Mutations at the interface of a nanobody designed against BQ2027_MB2009

The target was the cellulose/chitin binding protein BQ2027_MB2009 of Mycobacterium bovis, possibly a single domain of it: ATARATLSVTSTWQTGFIARFTITNSSTAPLTDWKLEFDLPAGESVLHTWNSTVARSGTHYVLSPANWNRIIAPGGSATGGLRGGLTGSYSPPSSCLLNGQYPCT

The starting binder was a nanobody (VHH): EVQLVESGGGLVQPGGSLTLSCAASGSTSGIDFMAWYRQAPGKKRELVAGINKKGDTDYMDSVKGRFTISRDNAKNSVYLQMNSLRAEDTAVYYCAAITSLRTRFVIYWGQGTLVTVSS

Structure prediction before any mutation:
């Protein structure tokens, strides 16, 4: 694949979680203006992001680049994270897509 | 780079109190979230309490009402006041800090400080 993303939880507790994302450009051209989108279950939310901005529509979230990682060089990657709110049991994000096209791995 | 130095661990009787301290040094301007984690023998490391730059706190259920996390942003330090200690609180306690410095997302860990609750 020419690009891919991972989104994985690093820790959970009763009222929150922290997750890490990595966007990797395996192509020979710069990857610009990436976006990473996913759904969270009703008891989960994004309270803060690192190295991205976030937009929410219902249970759907879209992470957009920060100014400094908007362009990912060929062979390069960008990493960041989010802190989420949690009520009830933790379930991982679903429907995770990079640039509306590549399922997260 | 961020270095975290914990202090304040020790041996304490059930019902006793301890204060843990963690000082962050180095490239601290990007630190938003600081936390105390703990790890008992044979168990996974778990978050005990966390605090963001604004002072909003979060606690695991079993320590609510007994532990208080606080933060001094000017000193880049975080503290855990542990009251009414129980045997199940015995663990190595680790300070953690989350930073995002330009293109990097990094979780820094201290070396840990042992808390033993025993009569």
């Amino acid at each position: 694949a020419t690009a891919r993303a991972t989104l994985s939880v690093t820790s959970t507790w009763q009222t929150g979680f922290i997750a890490r994302f990595t966007i990797t450009n395996s192509s020979t051209a710069p990857l610009t203006d990436w976006k990473l989108e996913f759904d969270l279950p009703a008891g989960e939310s994004v309270l803060h992001t690192w190295n991205s901005t976030v937009a929410r529509s219902g249970t759907h979230y879209v992470l957009s680049p920060a100014n400094w990682n908007r362009i990912i060089a060929p062979g390069g990657s960008a990493t960041g994270g989010l802190r989420g709110g949690l009520t009830g049991s933790y379930s991982p994000p679903s429907s995770c897509l990079l640039n509306g096209q590549y399922p997260c791995t | 780079e961020v270095q975290l130095v914990e202090s304040g661990g020790g041996l304490v009787q059930p019902g006793g109190s301890l204060t843990l301290s963690c000082a962050a040094s180095g490239s601290t301007s990007g630190i938003d979230f600081m936390a105390w984690y703990r790890q008992a023998p044979g168990k996974k490391r778990e978050l005990v309490a966390g605090i963001n730059k604004k002072g909003d706190t979060d606690y695991m259920d079993s320590v609510k009402g007994r532990f208080t996390i606080s933060r001094d942003n000017a000193k880049n330090s975080v503290y855990l006041q542990m009251n009414s200690l129980r045997a199940e609180d015995t663990a190595v306690y680790y300070c953690a800090a989350i930073t995002s410095l330009r293109t990097r997302f990094v979780i820094y860990w201290g070396q840990g400080t042992l808390v033993t609750v025993s009569s």

The site consisted of target strands bearing Trp13, Ile18, Trp50 and Thr79, and loops bearing Thr15, Asn51 and Trp68. Numbering is sequential along each chain and follows no antibody scheme. All structures were predicted, and all changes in binding were computed from them rather than measured. Each mutant was compared with the parent sequence, meaning the best design up to that point.

The mutant combining K53R in CDR2 with S100V and T103F in CDR3 was a better predicted binder than the start. Binder Thr103 had only grazed the target, whereas Phe103 lay against target Trp68, Asn69 and Ala78 and paired its backbone with that of Thr79. Binder Val100 kept serine's contact with target Trp50, and position 53 made no lasting contact before or after. Added nonpolar packing was a plausible cause, although this mutant could not separate the mutations. All three were carried forward.

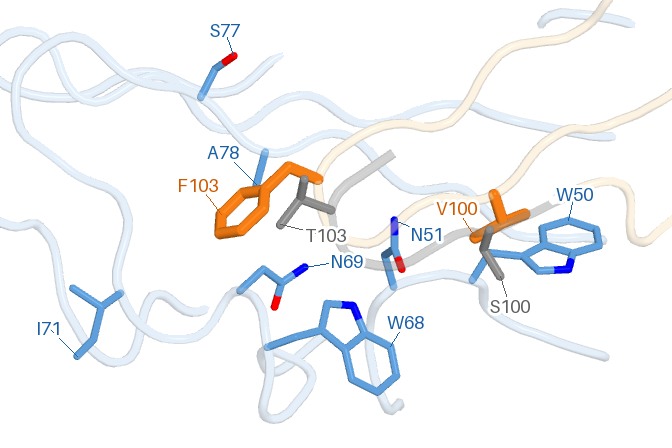
T103F and S100V near target Trp50, Trp68, Asn69 and Ala78, with old side chains gray, new ones orange and target residues blue. Dashes in these pictures mark polar contacts in a single prediction; the text goes by what most predictions agree on, which may be fewer bonds.

L101G in CDR3 left computed binding about level. Glycine preserved the backbone hydrogen bond to target Asn51, suggesting that the leucine side chain contributed little, although binder Phe103 lost its packing with target Trp68 and Asn69. The parent sequence was retained.

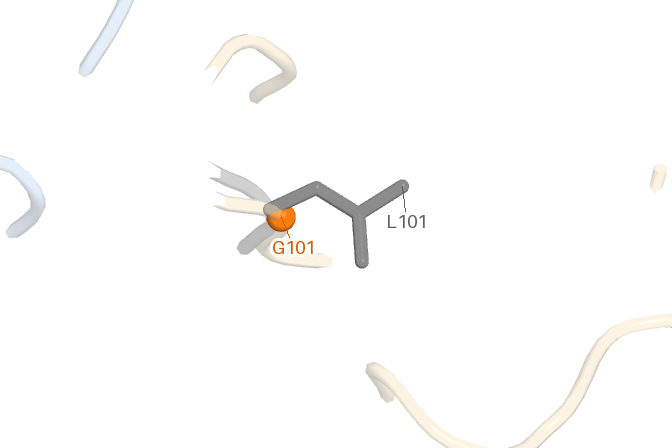
L101G, with no target residue near enough to be drawn.

Together, F33Y in CDR1 and R102S and I107F in CDR3 were predicted to be harmless but no improvement, and were not kept. Binder Tyr33 and Phe107 each added contact with target Ile18. Binder Ser102 reproduced arginine's backbone hydrogen bonds to target Asn51 and Trp68, as well as its packing against Trp68, so these contacts did not seem to require a long, charged side chain.

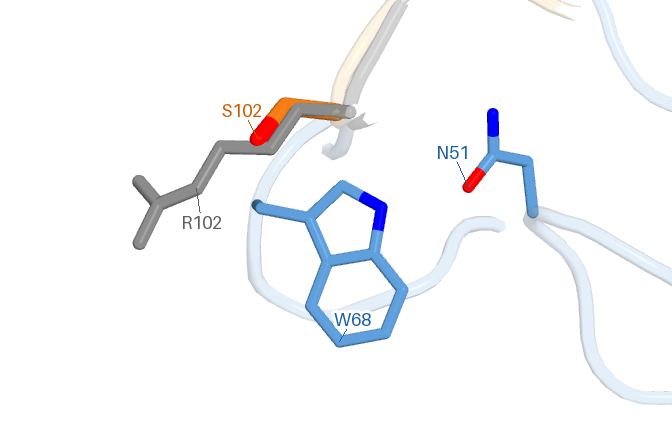
R102S beside target Asn51 and Trp68.

With D58G in CDR2 and L101H in CDR3, computed binding went down sharply, and the pair was dropped. In the parent sequence, Asp58 hydrogen bonded to target Trp13 and the Leu101 backbone to target Asn51. The mutant could not be placed reliably on the target, leaving the role of each mutation unclear.

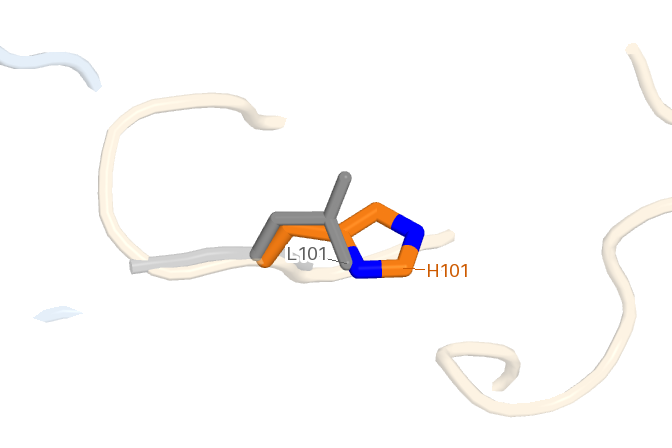
L101H, with no target residue within drawing distance.

The combination of D32Y in CDR1 with R102Y and F103L in CDR3 scored far below the parent sequence and was discarded. No dependable complex emerged. Binder Asp32 had hydrogen bonded to and rested against target Trp50, while binder Arg102 and Phe103 had met target Trp68. Disturbing either tryptophan patch could have been responsible.

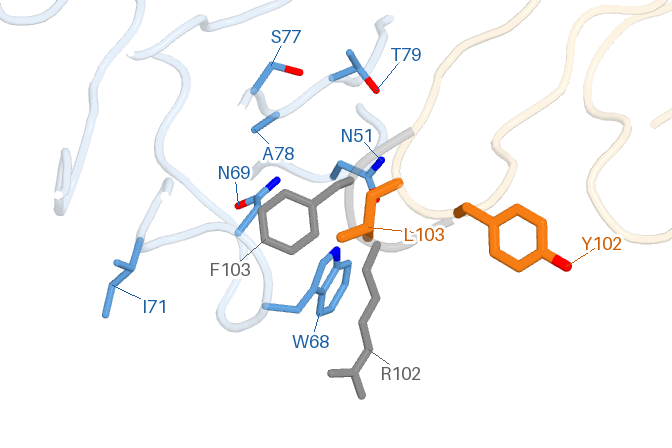
F103L and R102Y near target Asn51, Trp68, Asn69 and Thr79.

The reversion F103T was expected to hurt slightly. Threonine kept a backbone hydrogen bond to target Thr79 but gave up the ring's packing against target Trp68, Asn69 and Ala78. This isolated a modest predicted benefit for binder Phe103, which stayed.

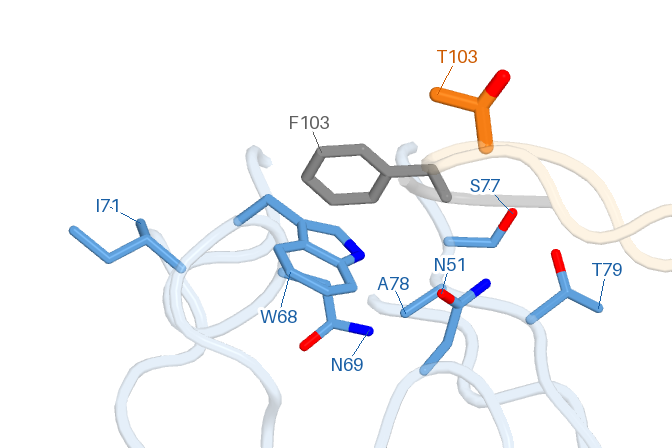
F103T beside target Trp68, Asn69, Ala78 and Thr79.

F105N in CDR3 was predicted to be very harmful and was rejected. Binder Phe105 had covered target Arg20, Trp50, Thr79, Gly80 and Gly81, and with asparagine the binding arrangement became uncertain. Glycines in a strand leave room for a ring to lie close to the backbone, a space that a small polar amide probably could not fill.

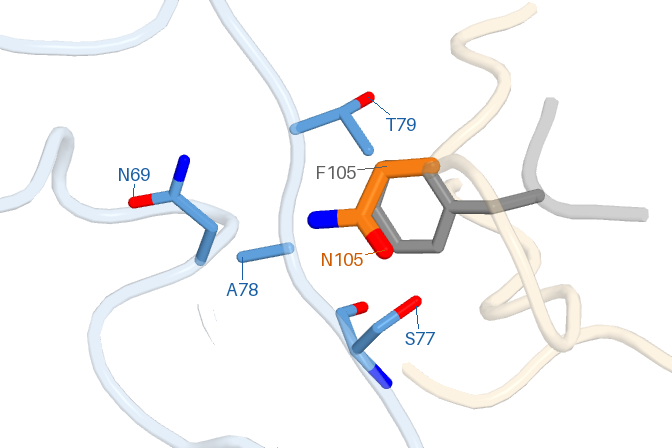
F105N, with the old binder overlaid on the new pose, near target Asn69, Ser77, Ala78 and Thr79.

D58A gave a poorer predicted binder. The CDR2 aspartate had hydrogen bonded to target Trp13, whereas alanine, whose side chain cannot accept such a bond, made no persistent contact. Asp58 was retained, and its removal may also have contributed to the earlier result with glycine.

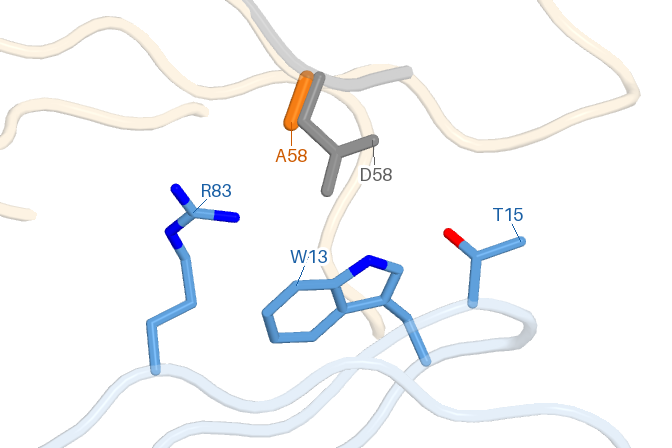
D58A near target Trp13, Thr15 and Arg83.

Pairing L101G with I107W in CDR3 raised computed binding, and both entered the parent sequence. Binder Ile107 had simply rested against target Thr10; Trp107 also hydrogen bonded to it and reached target Ile18. Gly101 behaved as it had alone, when it was neutral, so the gain probably came from tryptophan. Phenylalanine at 107 had reached the same residues in a mutant with no net gain, hinting that the indole's hydrogen bond mattered.

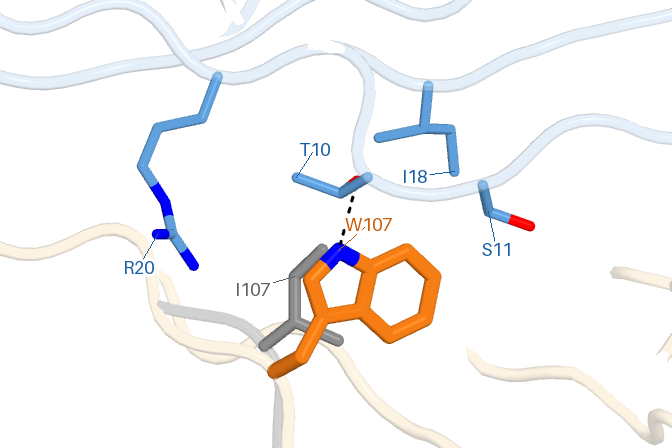
I107W among target Thr10, Ser11, Ile18 and Arg20.

R104L in CDR3 scored about even with the parent sequence and was not adopted. Arginine had only brushed target Asn51 and Thr79, and leucine was similarly marginal at Asn51, so its nonpolar surface apparently found little to cover. Binder Trp107 lost its packing with target Thr10.

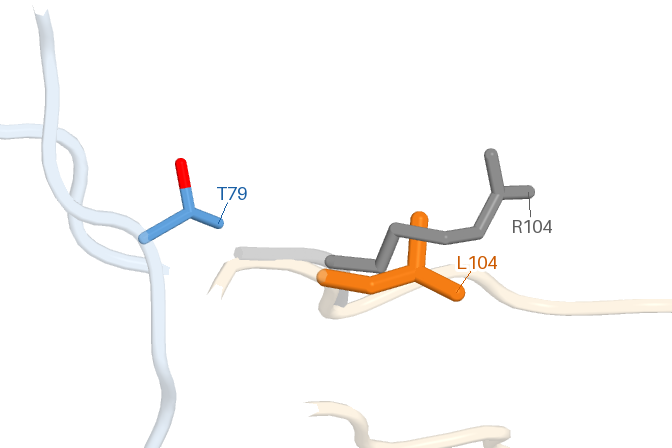
R104L beside target Thr79.

Computed binding went down with D58T, and aspartate again stayed. Threonine preserved the hydrogen bonds to target Trp13 and Thr15 and even added packing against Trp13, so the contacts did not explain the decline. A preference for negative charge near target Arg83 would fit the glycine, alanine and threonine results, although the parent sequence showed no salt bridge there.

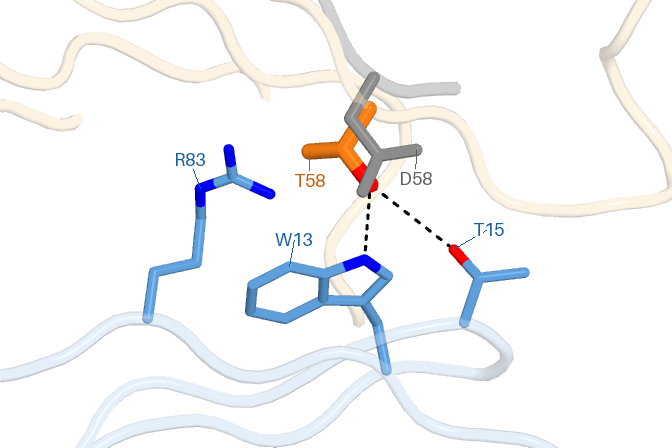
D58T near target Trp13, Thr15 and Arg83.

V100L in CDR3 produced a much poorer predicted binder and was set aside. Leucine still touched target Trp50, but binder Asp32 lost both its hydrogen bond and its packing there. Binder Asp58 also exchanged its bond to target Thr15 for a salt bridge with Arg83. The longer side chain may have crowded the tryptophan and shifted the interface.

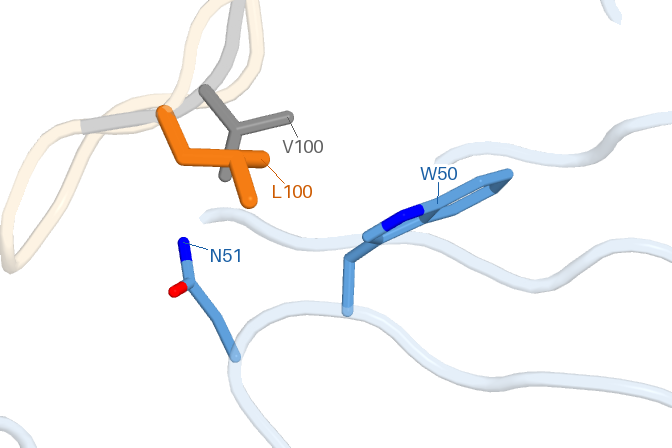
V100L beside target Trp50 and Asn51.

N52L in CDR2 was predicted to be helpful and was carried forward. Asparagine had made no stable contact, whereas leucine settled against target His48 and Trp50. Elsewhere, binder Phe105 gained contact with target Ile18, and binder Trp107 with target Ser11. A nonpolar side chain here probably covered aromatic surface that had gone unused.

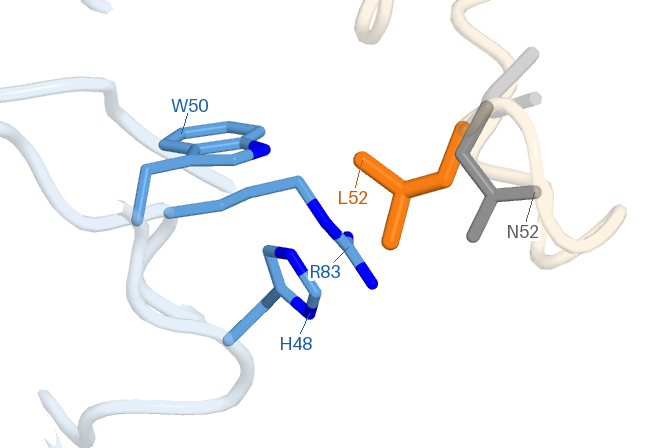
N52L near target His48, Trp50 and Arg83.

The mutant carrying D32L in CDR1 and I98V in CDR3 scored far below the parent sequence and was dropped. Its position on the target was unresolved. Leucine could not supply the side-chain hydrogen bond from binder Asp32 to target Trp50, and valine shortened a residue that had touched target Ile18. Both mutants lacking Asp32 had thus fared badly, but neither changed it alone.

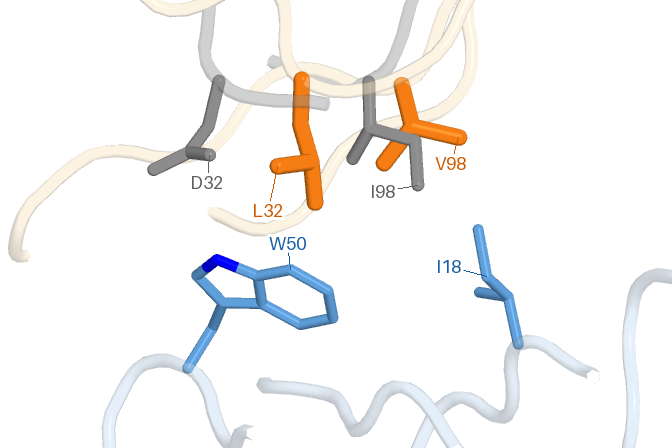
D32L and I98V beside target Ile18 and Trp50.

F33Y on its own was expected to help, and it joined the parent sequence. This CDR1 ring kept contact with target Ile18 but left Trp50, while hydrogen bonds from binder Asp58 to target Trp13 and Thr15, and from binder Asp61 to target Gln14, disappeared. Binder Phe103 regained target Asn69, but the contacts offered no clear explanation. Since F33Y had earlier been part of a neutral mutant, its value may depend on its neighbors.

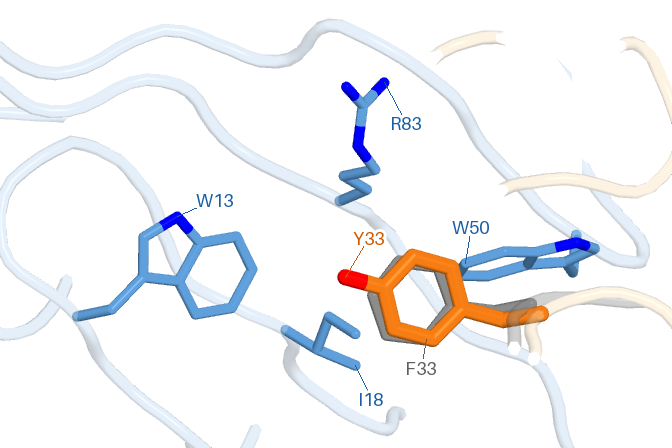
F33Y among target Trp13, Ile18, Trp50 and Arg83.

With R104T, computed binding went up, and the mutation was kept. Binder Thr104 formed a backbone hydrogen bond to target Asn51, which arginine and leucine had only skimmed, and binder Asp61 recovered its bond to target Gln14. The short, beta-branched residue may have favored a suitable CDR3 backbone shape.

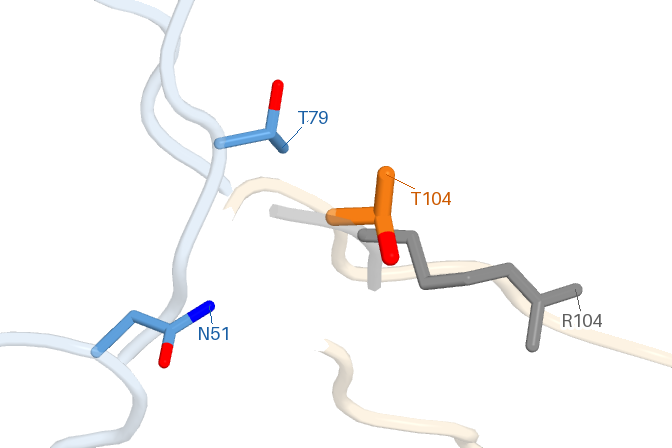
R104T beside target Asn51 and Thr79.

The best design carried F33Y, N52L, K53R, S100V, L101G, T103F, R104T and I107W. It was a far better predicted binder than the start, with a confidently modelled interface: EVQLVESGGGLVQPGGSLTLSCAASGSTSGIDYMAWYRQAPGKKRELVAGILRKGDTDYMDSVKGRFTISRDNAKNSVYLQMNSLRAEDTAVYYCAAITVGRFTFVWYWGQGTLVTVSS

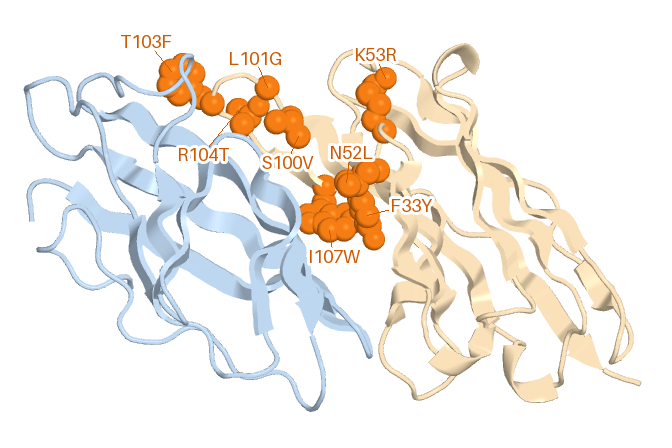
The whole final complex, with the target pale blue, the binder pale orange and side chains that differ from the start as orange spheres.

Overall, the predictions favored surrounding target Trp50 with closely fitted binder side chains: leucine at 52, compact valine at 100, tyrosine at 33, phenylalanine at 105 over the target's strand glycines, and probably a hydrogen-bonding aspartate at 32. They also favored tryptophan at 107 against target Thr10 and Ile18, phenylalanine more modestly at 103, and aspartate at 58, which in the final model touched target Trp13 and formed a salt bridge with Arg83. Binder positions 101 to 104 engaged target Asn51, Trp68 and Thr79 through backbone hydrogen bonds, tolerating glycine at 101 and preferring threonine at 104. Framework Tyr37, Leu47 and Asp61 also met the target but were never varied. The predictions argued against a small polar residue at 105, lengthening 100 to leucine, replacing Asp58 and, less certainly, replacing Asp32.